The starting design is a 120-residue nanobody directed at a DUF2470 domain-containing protein from Gordonia.

Target sequence: MPGHDDARPFPEDVVAGVLAHMNGDHADDSLVICKALGERPDAIAAVMTGFDDRVAIFDVTVPEGAVEMRFEWDRPVNDRTDVRKAVVAMFRDAQARLGINPA

Starting binder sequence: DVQLVESGGGLVQAGGSLRLSCAASGFTFSKKNMYWGRQAPGKGREWVSGITGIGDDTAYASSVKGRFTISRDNAKNTLYLQMNNLKPEDTALYYCAKREYSGSRYTYYWGQGTQVTVSS

Folding the sequences together gives this model.
């Protein structure tokens, strides 16, 4: 059973694939997440730099420089499908907080 | 202010079905991801299923995947859990939850739960 203090890493190929997808096609989604959940509406850009079974990790550009943001998943994540679904949930929460609803 | 009220639990034989409901009030339901959790006797609380606020994505614990279906009716402020092919290990107190960031903290709002008992 994973302990609450120990993050469990994912295989390197899973991490690389998720990061490539997020940063290639969904960089705007990462920015929305970080603006909302990080409470930085002035954020300029966000890049997902990593994740484990506890958190998603972003490098965020703000007017005064770069900051790292970490956000806990809202559910257990054990594989790539879980991570994808947890990211979708995180994004929908962020959209709602900023008042950006899908059409 | 936030209230979550579960219903639909009961006693059912293995292989049977139940549909749980969760009536929500005190927040804008359609803007919030919603969850079902359960707690079996002598065990900790277990995440069961989640659904996005607009209902466009769902997720399930591996133990219930293929048997349980989460859904929501945003016009009625109601969350549902359809439970099919129930097994004795599904016996638990089932509750709905919303999770929300507030500053640097998470806020959990849980209902009181509805008991599901599956006899063999």

All structures and outcomes here are computed predictions, plausible but untested by experiment. Residues are numbered sequentially along each chain, not by an antibody scheme.

The binder sits across a target helix and neighbouring loop and strand residues. Its CDR2 lies along the helix, where D56 and D57 form salt bridges with target R92 and K85. CDR1 reaches target D74, A89 and A96, framework W47 rests against target R75 and P76, and CDR3 meets target L37, E39, E72, D74 and R97. This design is the first running best.

Under K31Y/N33Y, predicted affinity moves downward. Binder K31 originally touches target A96, and N33 hydrogen-bonds to the backbone of target A89. With two tyrosines in CDR1 the binder cannot be placed reliably, perhaps because the rings crowd the helix.

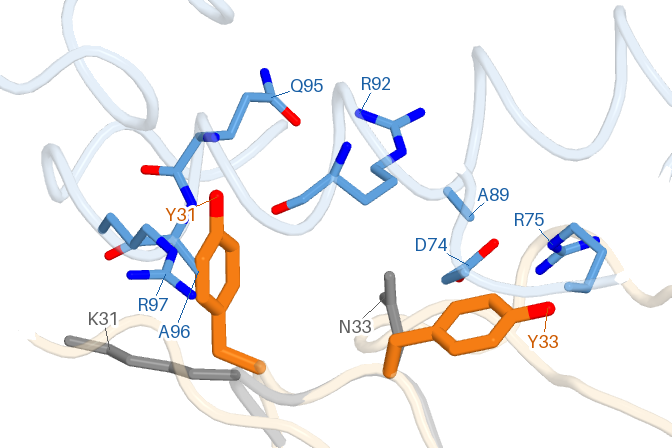
K31Y/N33Y laid onto the earlier pose, with old side chains in gray, new ones in orange and target residues, including A89 and A96, in blue. Each close-up shows one of several predicted models, with close polar atoms joined by dashes; only those that persist from model to model count as bonds in the text.

The binder with Y101G is a far weaker predicted hit than the running best. The tyrosine lies against target L37 and R97, and its backbone bonds to R97. Without the ring the binding mode is uncertain, suggesting that this version of CDR3 relies on its support.

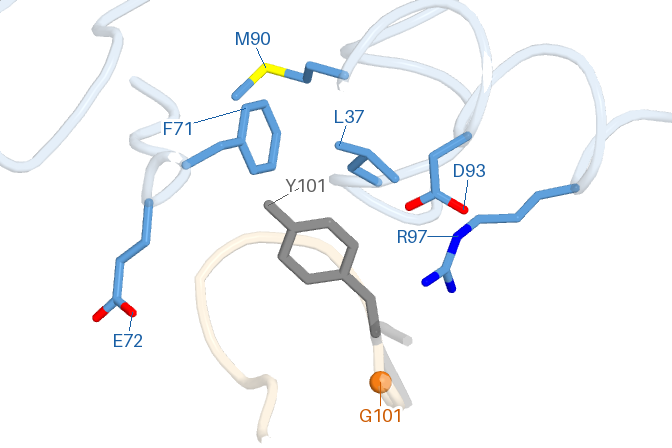
Y101G laid onto the earlier pose, near target L37, D93 and R97.

In the N33G/T58S/S102A variant, modelled binding is far weaker than in the running best. Glycine removes the amide that bonds to target A89, whereas T58 holds target K85 through its backbone and S102 only grazes target E39 and R97. The lost amide is a plausible cause, but the edits are not separated and no dependable pose emerges.

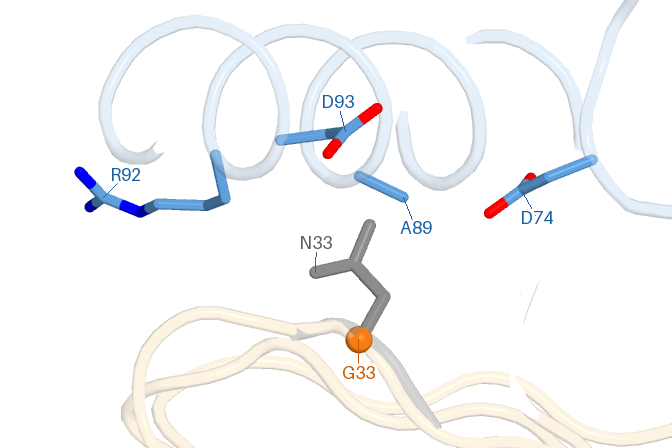
N33G laid onto the earlier pose, near target A89 and D93.

With R99L/E100G in place, the binder is expected to bind far worse. R99 lies against target D74, while E100 has no regular partner. The variant's placement is unresolved; losing a positive charge beside an acidic residue, or loosening CDR3 with glycine, could be responsible.

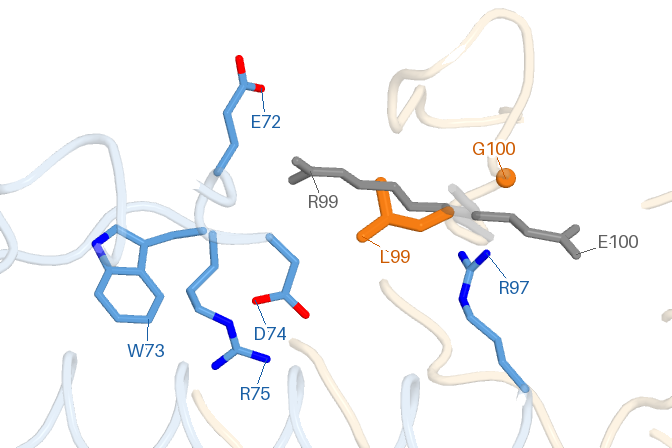
R99L/E100G laid onto the earlier pose, near target W73 and D74.

Under Y106F, predicted affinity moves upward, and the edit is carried forward. The ring lies against target E72 with or without its hydroxyl, while binder G103 loses a backbone hydrogen bond to target E39. These contacts do not explain the gain.

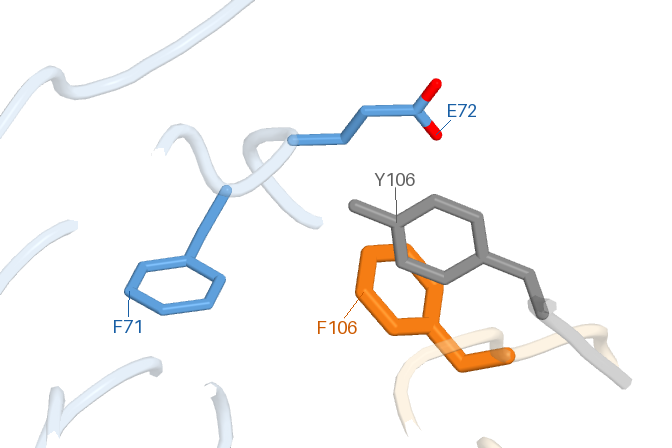
Y106F beside target F71 and E72.

The binder with T52S/Y101K/Y108F is a far weaker predicted hit. In the running best, T52 touches target R92, Y108 bonds to the backbone of target D74, and Y101 nestles among target L37, D93 and R97, hydrogen-bonding to D93. The edits remove a methyl group, a ring and both tyrosine hydroxyls, and the uncertain pose cannot show which loss matters.

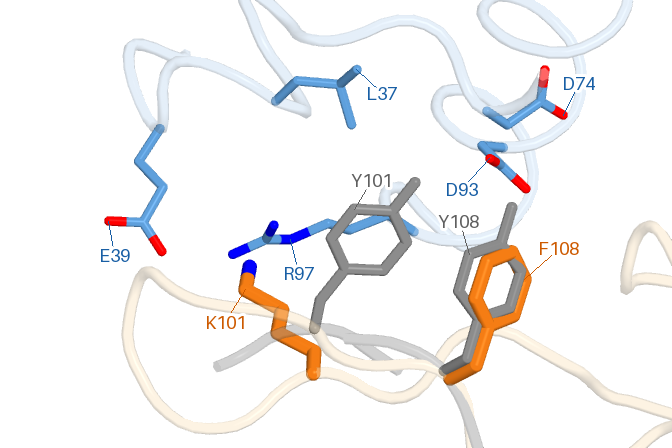
Y101K/Y108F laid onto the earlier pose, near target D74, D93 and R97.

In the T58Q/A59Y/G103D variant, computed binding is much weaker than in the running best. T58 and A59 both meet target K85, and the G103 backbone now bonds to target R97. No convincing arrangement is found after the edits, possibly because larger side chains fit poorly at these close approaches.

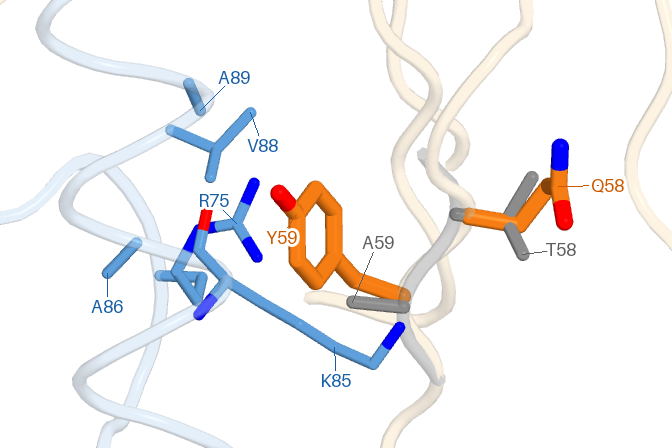
T58Q/A59Y laid onto the earlier pose, near target R75 and K85.

With N33R/D57W in place, the binder is predicted to bind far worse. D57 pairs with target K85 and touches target V88, and tryptophan cannot keep that salt bridge. Arginine replaces the short amide bonded to target A89 with a long cation near target R92. Either edit might account for the unsettled pose.

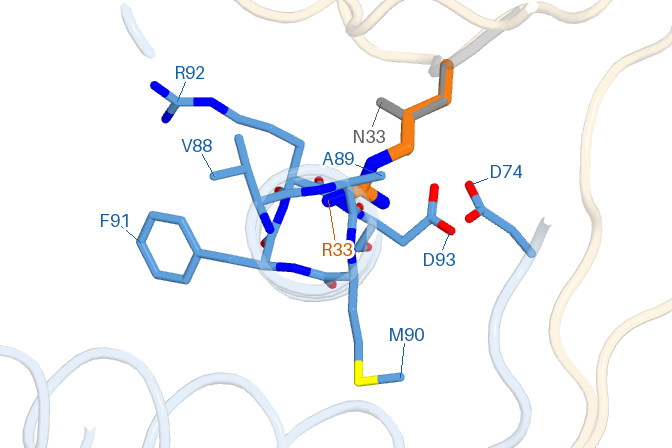
N33R laid onto the earlier pose, near target A89, R92 and D93.

Under Y101F/Y108N, predicted affinity falls. F101 still touches target L37 and bonds through its backbone to target R97, but lacks the hydroxyl that reached target D93. The shorter N108 loses the bond to the backbone of target D74. Both polar losses may contribute.

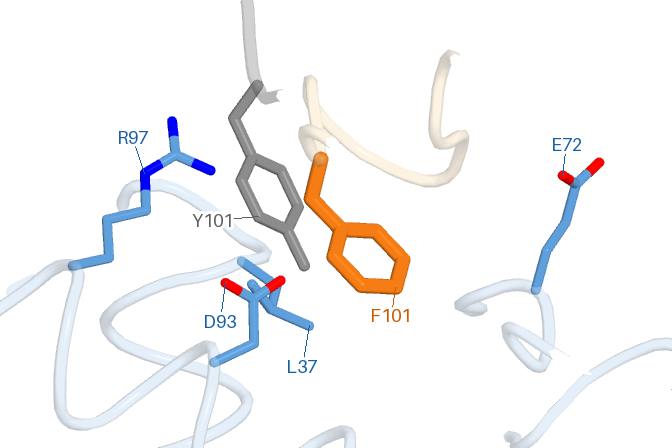
Y101F beside target L37, D93 and R97.

The binder with N33L/Y101W is a much weaker modelled hit than the running best. Leucine cannot reproduce the side-chain hydrogen bond to target A89, and tryptophan may fit poorly among target L37, D93 and R97. Both explanations are tentative, since the complex is poorly defined.

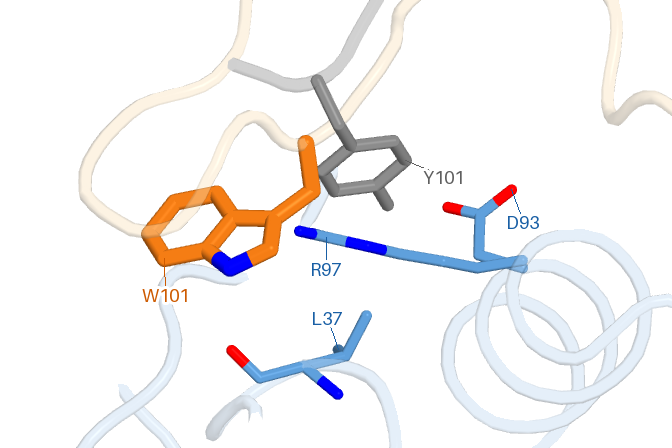
Y101W laid onto the earlier pose, near target L37, D93 and R97.

In the G53Y/E100I/T107E variant, predicted binding is far stronger than in the running best, and all three edits are kept. Where glycine made no lasting contact, Y53 lies against target R92 and A96 and hydrogen-bonds to target Q95. Positions 100 and 107 have no steady partner before or after.

Elsewhere, binder R99 trades its contact with target D74 for a salt bridge to target D93, K31 bonds to target N101, and S104 pairs backbone to backbone with target E72. Binder Y101 and F106 lose their packing against target L37 and E72, respectively. Covering more of the helix with a ring is an appealing explanation, but no edit is isolated.

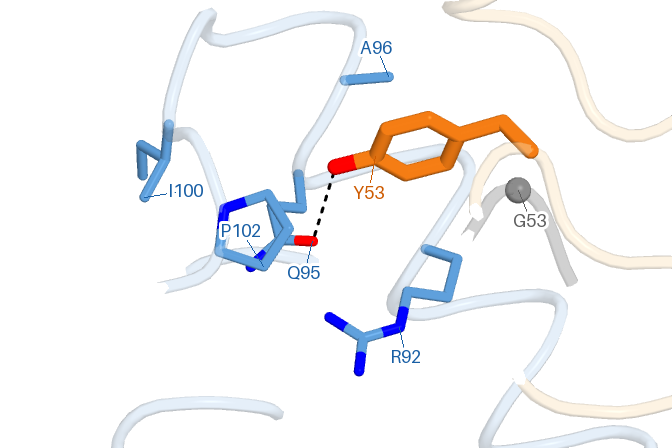
G53Y beside target R92, Q95 and A96.

With S104R/F106I in place, the binder is expected to bind far worse. Both positions keep their backbone bonds to target E72. R104 adds contact with target M69 and F71, I106 touches target E72 and W73 as well as D74, and binder Y101 settles against target R97. The added contacts leave the decline unexplained.

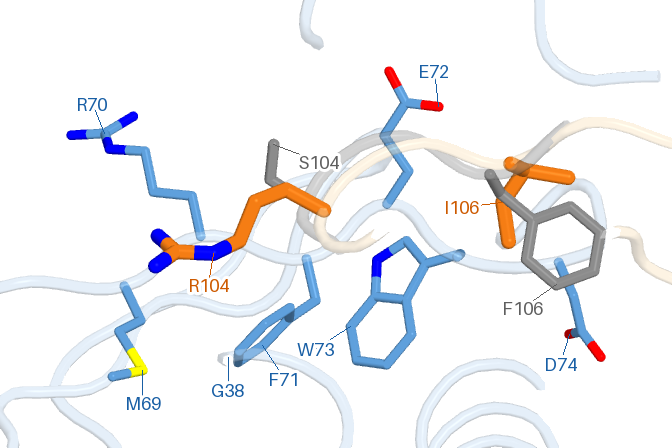
S104R/F106I beside target M69, F71, E72, W73 and D74.

Under Y53N/S102E/G103Y, computed affinity moves downward. N53 bonds to the backbone of target R92 but gives up the ring's contacts. E102 loses serine's contact with target R97 and its hydrogen bond to target E39, which may repel the new acid. Y103 finds no partner where glycine skimmed target L37 and F71. Binder R99 shifts from target D93 to W73 and D74, and the K31 and S104 hydrogen bonds disappear, so the cost may be spread across the interface.

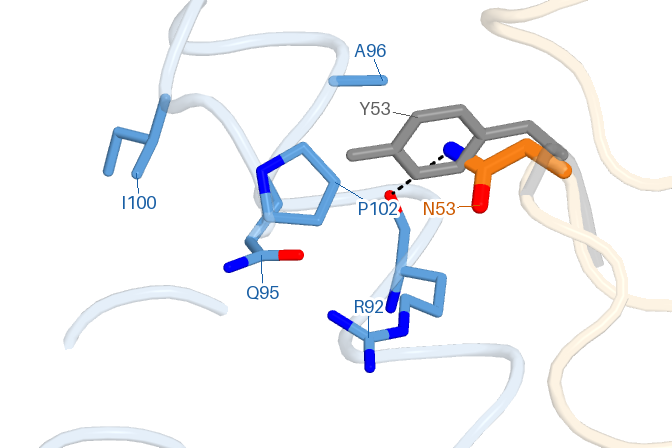
Y53N beside target R92, Q95 and A96.

The binder with D56G is a far weaker predicted hit than the running best. This single edit removes the salt bridge to target R92 and leaves no reliable placement. The charge pair probably anchors CDR2, although glycine's flexibility may add to the loss.

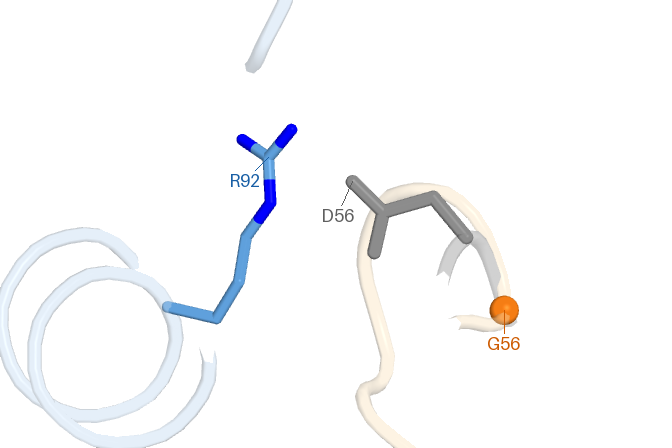
D56G laid onto the earlier pose, near target R92.

In the Y101G/Y108K variant, modelled binding is stronger than in the running best, and both edits are carried forward. By this stage Y101 only brushes target R97, and G101 bonds to that residue through its backbone. K108 keeps the bond to the backbone of target D74 and brings a positive charge near that acid, while binder K31 loses its bond to target N101. Y101G alone was very costly in the starting design; the ring may have become dispensable once its contacts faded, or lysine may compensate.

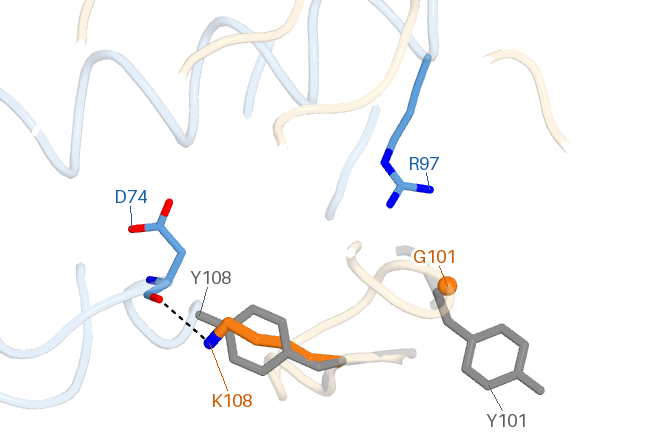
Y101G/Y108K beside target D74 and R97.

With I54D in place, the binder is predicted to bind about as well, and the edit is not kept. Isoleucine rests against target R92 and P102, whereas aspartate forms a salt bridge with R92. The new charge pair appears to offset the lost packing.

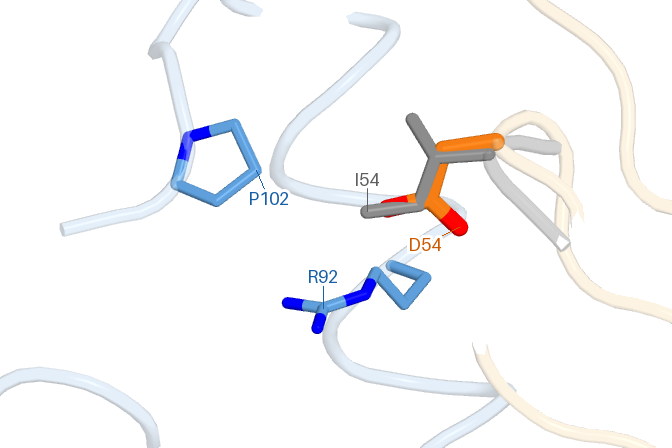
I54D beside target R92 and P102.

Under Y35I/A59V/S104N, predicted affinity drops sharply. Y35 both leans on and hydrogen-bonds to target D74, a combination isoleucine cannot supply. Valine adds bulk beside target K85, and asparagine replaces the serine whose backbone pairs with target E72. With the resulting geometry in doubt, no one edit can be blamed.

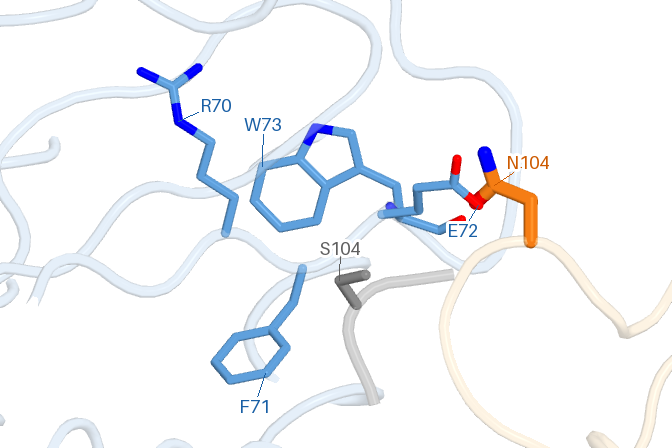
S104N laid onto the earlier pose, near target F71 and E72.

The best design overall carries G53Y/E100I/Y101G/Y106F/T107E/Y108K. It is predicted to bind far better than the start, and its interface is modelled with confidence.

Final binder sequence: DVQLVESGGGLVQAGGSLRLSCAASGFTFSKKNMYWGRQAPGKGREWVSGITYIGDDTAYASSVKGRFTISRDNAKNTLYLQMNNLKPEDTALYYCAKRIGSGSRFEKYWGQGTQVTVSS

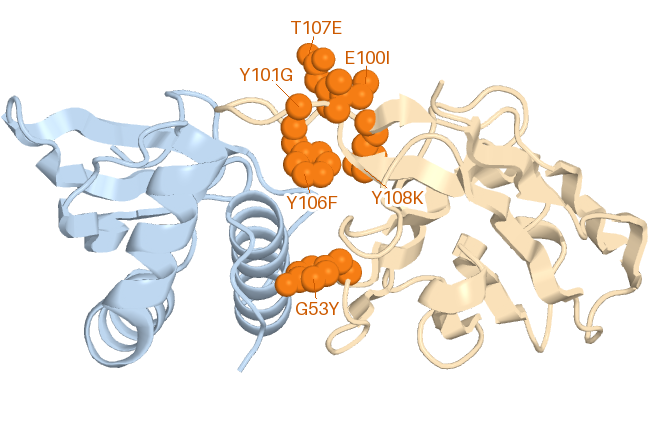
The final complex, with the target in pale blue, the binder in pale orange and side chains that differ from the start as orange spheres.

Along the target helix, the predictions favor acidic binder residues at 56 and 57 facing target R92 and K85, with the clearest evidence for D56. They also favor designs with tyrosine at 53, against target R92, Q95 and A96, while position 54 accepts isoleucine or aspartate. The best design retains a short amide at 33 for the backbone of target A89, a small residue at 59, and aromatic Y35 and W47 over the target loop from D74 to P76.

In CDR3, the favored arrangement has basic R99 and K108 at target D93 and D74, and F106 over target W73 and D74. Small residues at 101 to 104 hydrogen-bond to target R97, E39, L37 and E72, mostly through their backbones. The predictions argue against removing D56, or removing the ring at 101 while it still lies against the target. On the less direct evidence of combined edits, they also disfavor replacing N33, Y35 or R99 and enlarging binder positions 59, 103 or 104.